The target is a bacterial protein containing a DUF3047 domain. Its binding site combines β-strands, which offer backbone pairing and hydrophobic side chains, with a helix and loops bearing aromatic residues. The binder is a 64-residue minibinder built from strands and loops. All structures and outcomes here are computed predictions, and no binding has been measured.

Target sequence: MPSAARNAATGLVKRRRIDPSEYPVLKWSWKVEHVLEQGDATKKSGDDYPARIYVTFDYDPSKLGFFEKIKYRSLRTMGYDDVPLRALNYVWASQTPVGKIVPNPYTDWVMTVPVESGCAHCGEWRTARRNVRADYRAAFGEEPPPVSGVAILTDTDNTGETATAYYGDIQFVEDE

Starting binder sequence: QLFIKAKGFDDDELLFVDGDDIVEVLPFMLKDKPAFLVIDKDGNFYVVYRDEDNDVEVELVFEN

Modelled complex:
Amino acid sequence: MPSAARNAATGLVKRRRIDPSEYPVLKWSWKVEHVLEQGDATKKSGDDYPARIYVTFDYDPSKLGFFEKIKYRSLRTMGYDDVPLRALNYVWASQTPVGKIVPNPYTDWVMTVPVESGCAHCGEWRTARRNVRADYRAAFGEEPPPVSGVAILTDTDNTGETATAYYGDIQFVEDE
Amino acid sequence: QLFIKAKGFDDDELLFVDGDDIVEVLPFMLKDKPAFLVIDKDGNFYVVYRDEDNDVEVELVFEN
């Protein structure tokens, strides 16, 4: 089977320290020009995401399971102990429907939350509001540790087209 | 292309990664620059980062 897909992402990261019990709500706006999986007739492993916002957490490494600790020790030994061990990935999906948290089959460290899907609102600025404390509880089954960062990423499709996404007004606010 | 109107993001430190076997990218800050933890389909972990000369480096950090 020829490898027709290239997995590519480009992004930016900002360090933030946020107490989710005080500022649990992430508000943002975004716009995508198009979605990425046009014409894919065969199932791929996973969807492609023209827009992503990651919220990363300062998770206590002592709480990791046995196999997670092996991976973490390799990271720590090599000087990468700042890698976040838990994250929520809020996505504008190409195909995956809104409403269901999607586990990653390759790691327990990231859970994906589709917030928009498909192209009904492509070319339009959309606003979103998520309670990250509640989403973390739903995804990981426990209270979140402090937020450690926010990142924005945009995937490219398997034809090499540049995905175009716009992000604005990303903030943590109090719950009303 | 990535266009940013988000407050507090600096776009001069944009980090790009591609590959045929990437299944997850987990972003973080390494020494005040963006970095990615990258997982491939075999479960190997890589860190992609910018060194002191701002060159992109890839380092295998866990081999499954």

Each trial makes one or two replacements in the parent, the best design up to that point.

## Trial 1: position 18

One would expect the aspartate 18 to glutamate variant to bind about as tightly as the parent. In binder strand 2, either residue rests against target Ala8, and the longer glutamate adds a salt bridge to target Arg6. Binder Phe9 meanwhile loses contact with target Val150 and Ile152, which may offset the new charge pair. Aspartate stays.

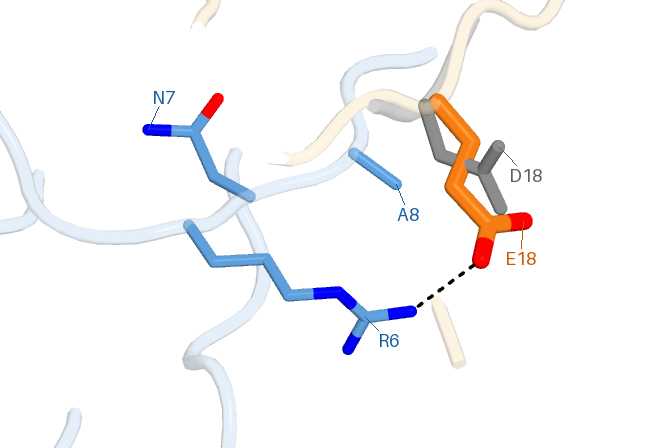
Aspartate 18 to glutamate, with the old side chain in gray, the new one in orange, and target Arg6, Asn7 and Ala8 in blue. Each close-up shows one of several predicted models, with close polar atoms joined by dashes; the discussion ignores those that don't recur across predictions.

## Trial 2: position 24

According to the prediction, the glutamate 24 to leucine variant binds much as the parent does. This strand 3 glutamate forms a salt bridge with target Arg52 and hydrogen bonds with target Tyr54 and Asn104. Leucine keeps only the packing against target Val110. The polar bonds may do little more than repay the cost of removing water from the carboxylate. The parent is retained.

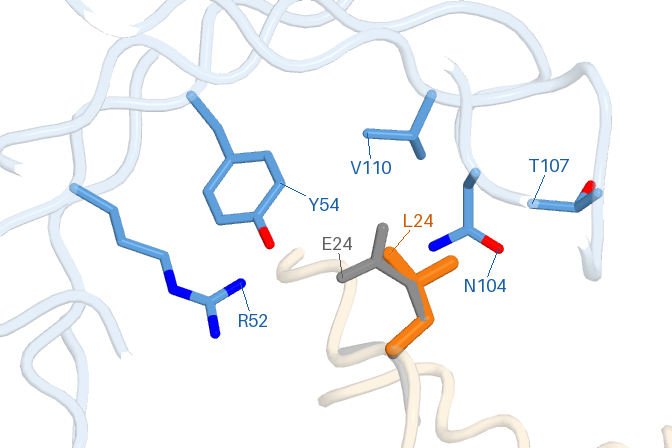
Glutamate 24 to leucine, with target Arg52, Tyr54, Asn104 and Val110.

## Trial 3: position 47

The predicted binding call for valine 47 to tryptophan is a large loss. Valine, in strand 5, lies against target Tyr80. The variant cannot be placed reliably on the target, so its contacts are unknown, although the indole ring is plausibly too bulky for this space. Valine stays.

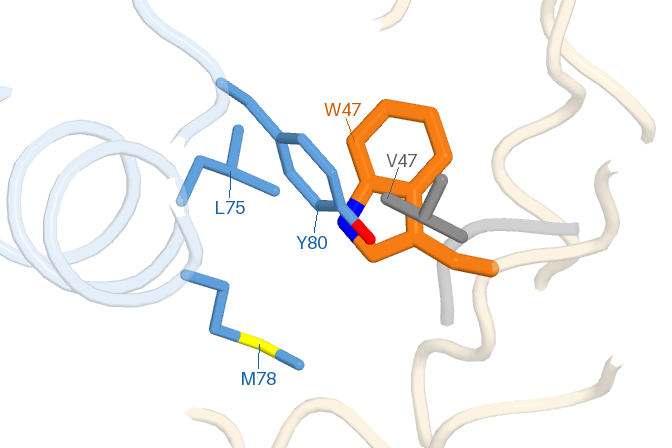
Valine 47 to tryptophan, with target Leu75, Met78 and Tyr80.

## Trial 4: positions 26 and 35

In terms of predicted binding, leucine 26 to histidine with alanine 35 to leucine is a step backward from the parent. In strand 3, histidine keeps leucine's contacts with target Tyr54 and Val110 and adds a hydrogen bond to that tyrosine, but leaves target Pro84. In strand 4, alanine only grazes target Val13, whereas leucine reaches target Tyr80. Binder Glu24 also loses its polar bonds to target Arg52 and Tyr54. Either replacement could be responsible, and neither is kept.

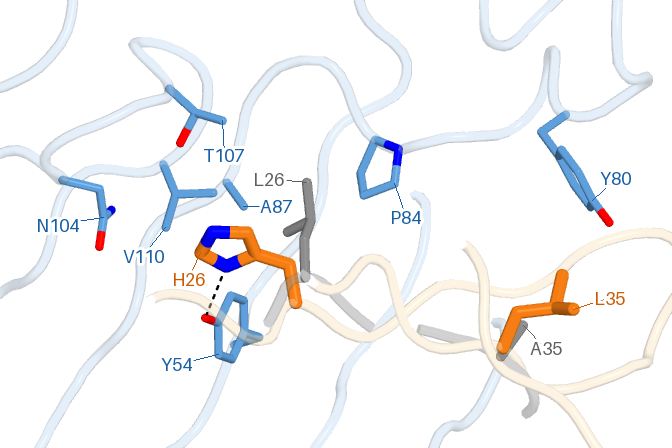
Leucine 26 to histidine and alanine 35 to leucine, with target Tyr54, Tyr80, Pro84 and Val110.

## Trial 5: position 14

From what the model says, leucine 14 to glutamate likely enhances binding. The loop leucine touches target Gly11 and Leu12. Glutamate keeps the Leu12 contact while packing against and hydrogen bonding to target Thr10, whose hydroxyl probably suits a carboxylate. Binder Lys5 also gains a backbone hydrogen bond with target Ala165. This variant becomes the parent.

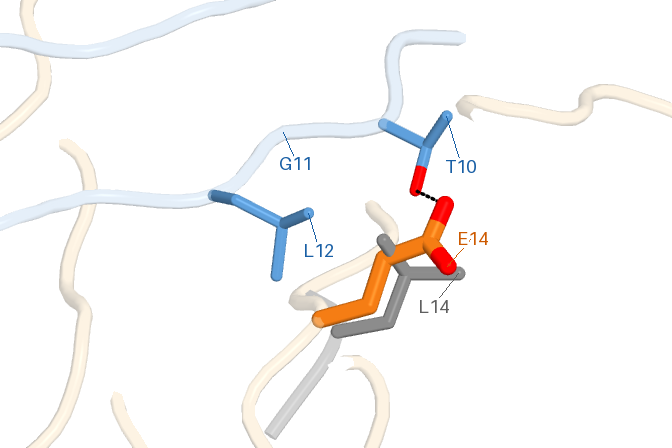
Leucine 14 to glutamate, with target Thr10, Gly11 and Leu12.

## Trial 6: positions 5 and 37

One would expect the variant combining lysine 5 to aspartate and leucine 37 to isoleucine to bind more weakly than the parent. The loop lysine pairs its backbone with target Ala165 and Tyr167 and leans on target Tyr166, while aspartate merely brushes Tyr167. In strand 4, isoleucine holds the contact with target Val83 but gives up target Trp109. Both sites lose contacts, so the cost cannot be assigned to one. The pair is discarded.

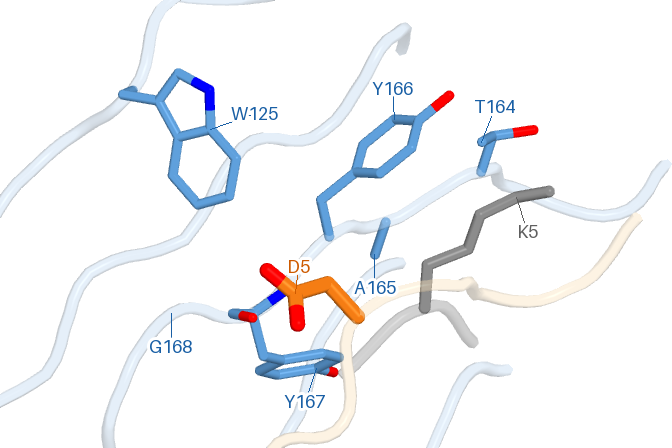
Lysine 5 to aspartate, with target Ala165, Tyr166 and Tyr167.

## Trial 7: position 6

According to the prediction, the alanine 6 to leucine variant binds worse than the parent. The loop alanine sits against target Tyr167, whereas leucine meets target Gly11 and Val13 in a shifted pose. Binder Gln1 loses its backbone pairing with target Ala163. The larger side chain seemingly fits only by displacing the binder, and alanine stays.

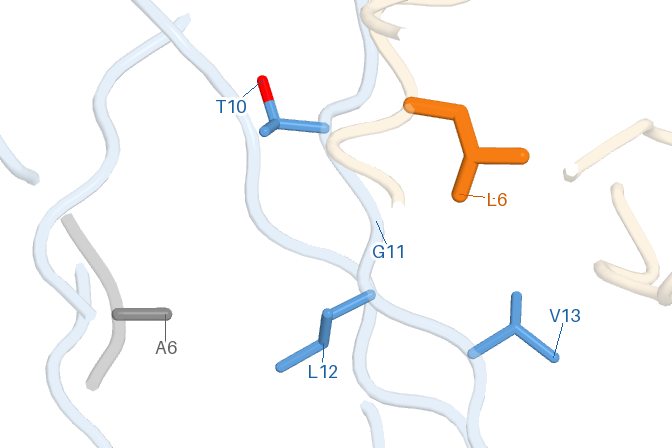
Alanine 6 to leucine, with the parent overlaid on the new pose beside target Thr10, Gly11, Leu12 and Val13.

## Trial 8: position 47

The predicted binding call for valine 47 to isoleucine is essentially no change. Isoleucine preserves the contact with target Tyr80 and extends to Leu75 in the target helix. Together with the tryptophan result, this suggests room for an extra carbon but not for a large ring. The parent stands.

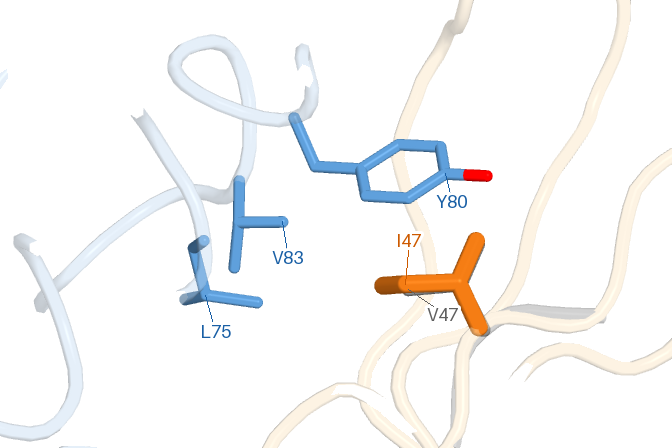
Valine 47 to isoleucine, with target Leu75, Tyr80 and Val83.

## Trial 9: position 15

In terms of modelled binding, leucine 15 to alanine is a step backward. This strand 2 leucine makes hydrogen bonds through its backbone to target Thr10 and Gly11, while alanine has no consistent contact. Since alanine has the same backbone groups, the leucine side chain probably helps hold the strand in position. Leucine is retained.

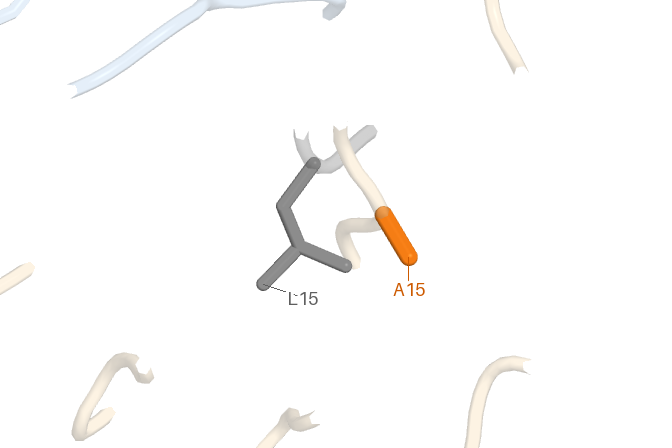
Leucine 15 to alanine, with the parent overlaid on the new pose and no target residue near enough to show.

## Trial 10: positions 9 and 26

From what the model says, phenylalanine 9 to histidine with leucine 26 to valine likely diminishes binding greatly. The loop phenylalanine nestles among target Leu12, Val13, Lys14 and Ile152, but histidine only skims target Thr10. At position 26, valine retains target Pro84 and loses target Tyr54 and Val110. Reduced hydrophobic packing is a plausible cause, though each replacement's share is unknown. Neither is carried forward.

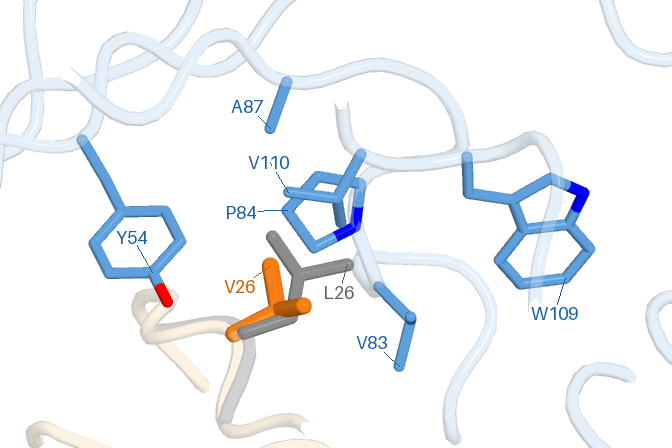
Leucine 26 to valine, with target Tyr54, Pro84 and Val110.

## Trial 11: positions 30 and 39

One would expect the variant with leucine 30 to lysine and isoleucine 39 to glutamine to bind less tightly than the parent. In strand 3, lysine still lies against target Tyr80. In strand 4, glutamine trades isoleucine's contact with target Thr107 for target Tyr106. Binder Phe3 also loses backbone pairing with target Ala163. Both replacements put polar groups where aliphatic side chains pack, which may be costly, but their effects are not separated. The parent stands.

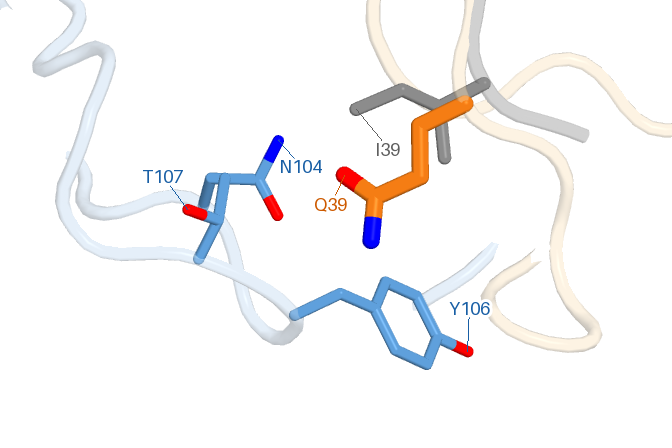
Isoleucine 39 to glutamine, with target Asn104, Tyr106 and Thr107.

## Trial 12: position 26

According to the prediction, the leucine 26 to tyrosine variant binds worse than the parent. Tyrosine keeps target Pro84 and Val110, adds target Val83, Ala87 and Trp109, and hydrogen bonds to the Pro84 backbone. However, it loses target Tyr54, and binder Leu37 parts from target Val83. The ring may crowd its neighbours, so a wider reach need not mean a better fit. Leucine stays.

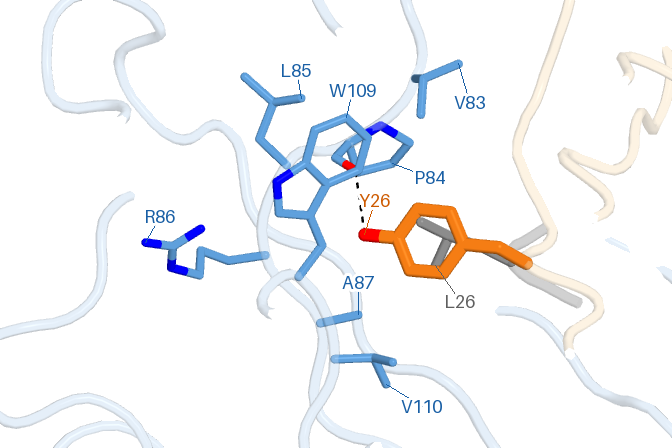
Leucine 26 to tyrosine, with target Val83, Pro84, Ala87, Trp109 and Val110.

## Trial 13: positions 4 and 36

The predicted binding call for isoleucine 4 to histidine with phenylalanine 36 to tyrosine is a gain. In strand 1, isoleucine touches target Thr10 through Leu12, Ile152 through Thr154, and Tyr167. Histidine keeps only Ile152 and Tyr167, while binder Leu2 gains target Ile152 and Leu153. In strand 4, tyrosine preserves the ring contact with target Leu153 and adds a hydrogen bond to the backbone of target Gly11. That bond or the repacking of strand 1 could explain the gain, but neither replacement is tested alone. Both enter the new parent.

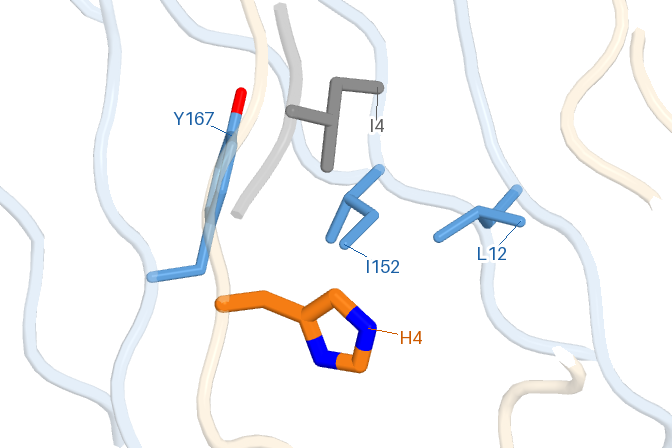
Isoleucine 4 to histidine, with the earlier binder overlaid on the new pose beside target Leu12, Ile152 and Tyr167.

## Trial 14: position 29

In terms of computed binding, methionine 29 to lysine is a large step backward. The strand 3 methionine lies along target Val13, Lys14 and Arg15. Lysine adds a hydrogen bond to the Val13 backbone but loses Lys14, and binder Gln1 unpairs from target Ala163 and Ala165. A positive charge is probably unwelcome beside this basic stretch. Methionine is retained.

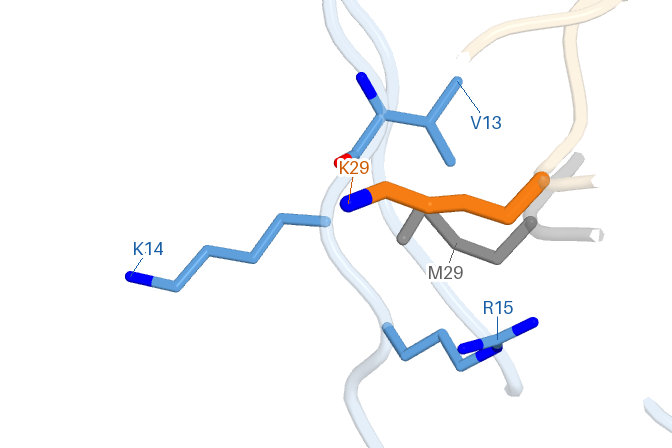
Methionine 29 to lysine, with target Val13, Lys14 and Arg15.

## Trial 15: position 17

From what the model says, valine 17 to alanine likely weakens binding sharply. Valine, in strand 2, packs against target Ala9 and pairs with its backbone. Alanine pairs with target Arg6 instead, and the binder moves so that its Leu15 pairs with target Ala9. Valine's branched side chain, well suited to strands, probably helps set the alignment. Valine stays.

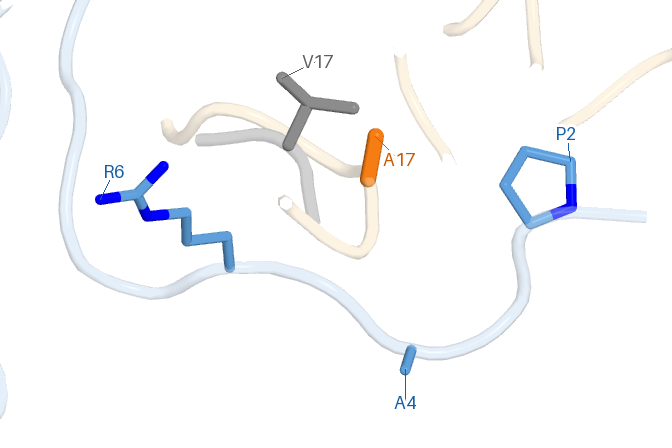
Valine 17 to alanine, with the parent overlaid on the new pose beside target Pro2, Ala4 and Arg6.

## Trial 16: position 36

One would expect the tyrosine 36 to histidine variant to bind far more weakly than the parent. Histidine lacks tyrosine's hydrogen bond to target Gly11 and scarcely reaches target Leu153, and binder Gln1 loses its backbone pairing. Phenylalanine serves in earlier parents without that bond, so the smaller, more polar ring probably costs packing as well. Tyrosine stays.

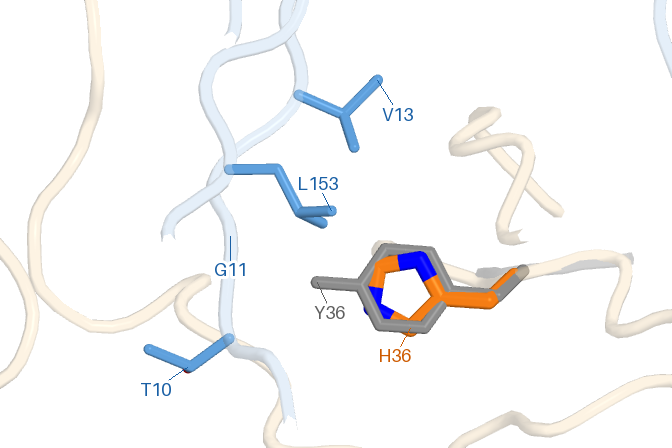
Tyrosine 36 to histidine, with target Thr10, Gly11, Val13 and Leu153.

## The final design and the target's preferences

The best design is the trial 13 variant, carrying isoleucine 4 to histidine, leucine 14 to glutamate and phenylalanine 36 to tyrosine. It is predicted to bind far better than the starting design, and its interface is modelled with confidence.

Final binder sequence: QLFHKAKGFDDDEELFVDGDDIVEVLPFMLKDKPAYLVIDKDGNFYVVYRDEDNDVEVELVFEN

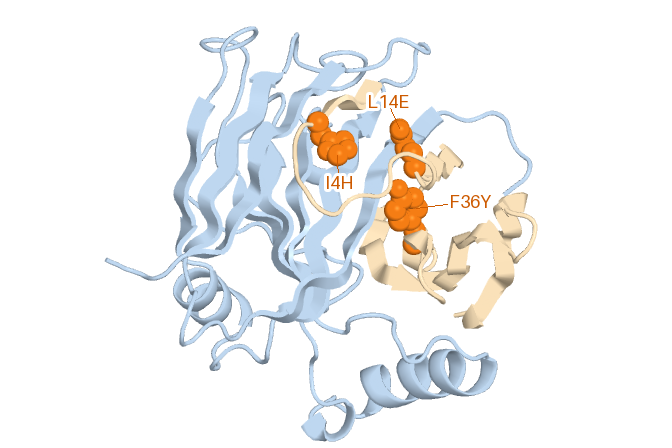
The final complex, with the target in pale blue, the binder in pale orange and side chains that differ from the start as orange spheres.

The predictions favor a binder that pairs its first strand with target Ala163 through Tyr167 and its second with target Asn7 through Gly11. On the binder, a small Ala6 and the larger aliphatic Leu15 and Val17 appear to support this arrangement. Favored packing residues are an uncharged Met29 beside target Lys14 and Arg15, a medium-sized Leu26 against target Pro84 and Val110, and valine or isoleucine at position 47 against target Tyr80. Binder Lys5 and the hydrophobic Phe9, Leu30, Leu37 and Ile39 also seem worth keeping, although the evidence comes from paired replacements.

Polar groups are favored where they add a hydrogen bond while preserving packing, as binder Glu14 does at target Thr10 and binder Tyr36, introduced alongside His4, does at target Gly11. Gaining or losing a salt bridge at binder position 18 or 24 makes little predicted difference. The predictions disfavor extra bulk at binder position 6, large rings at 26 and 47, alanine at 15 and 17, lysine at 29 and histidine at 36.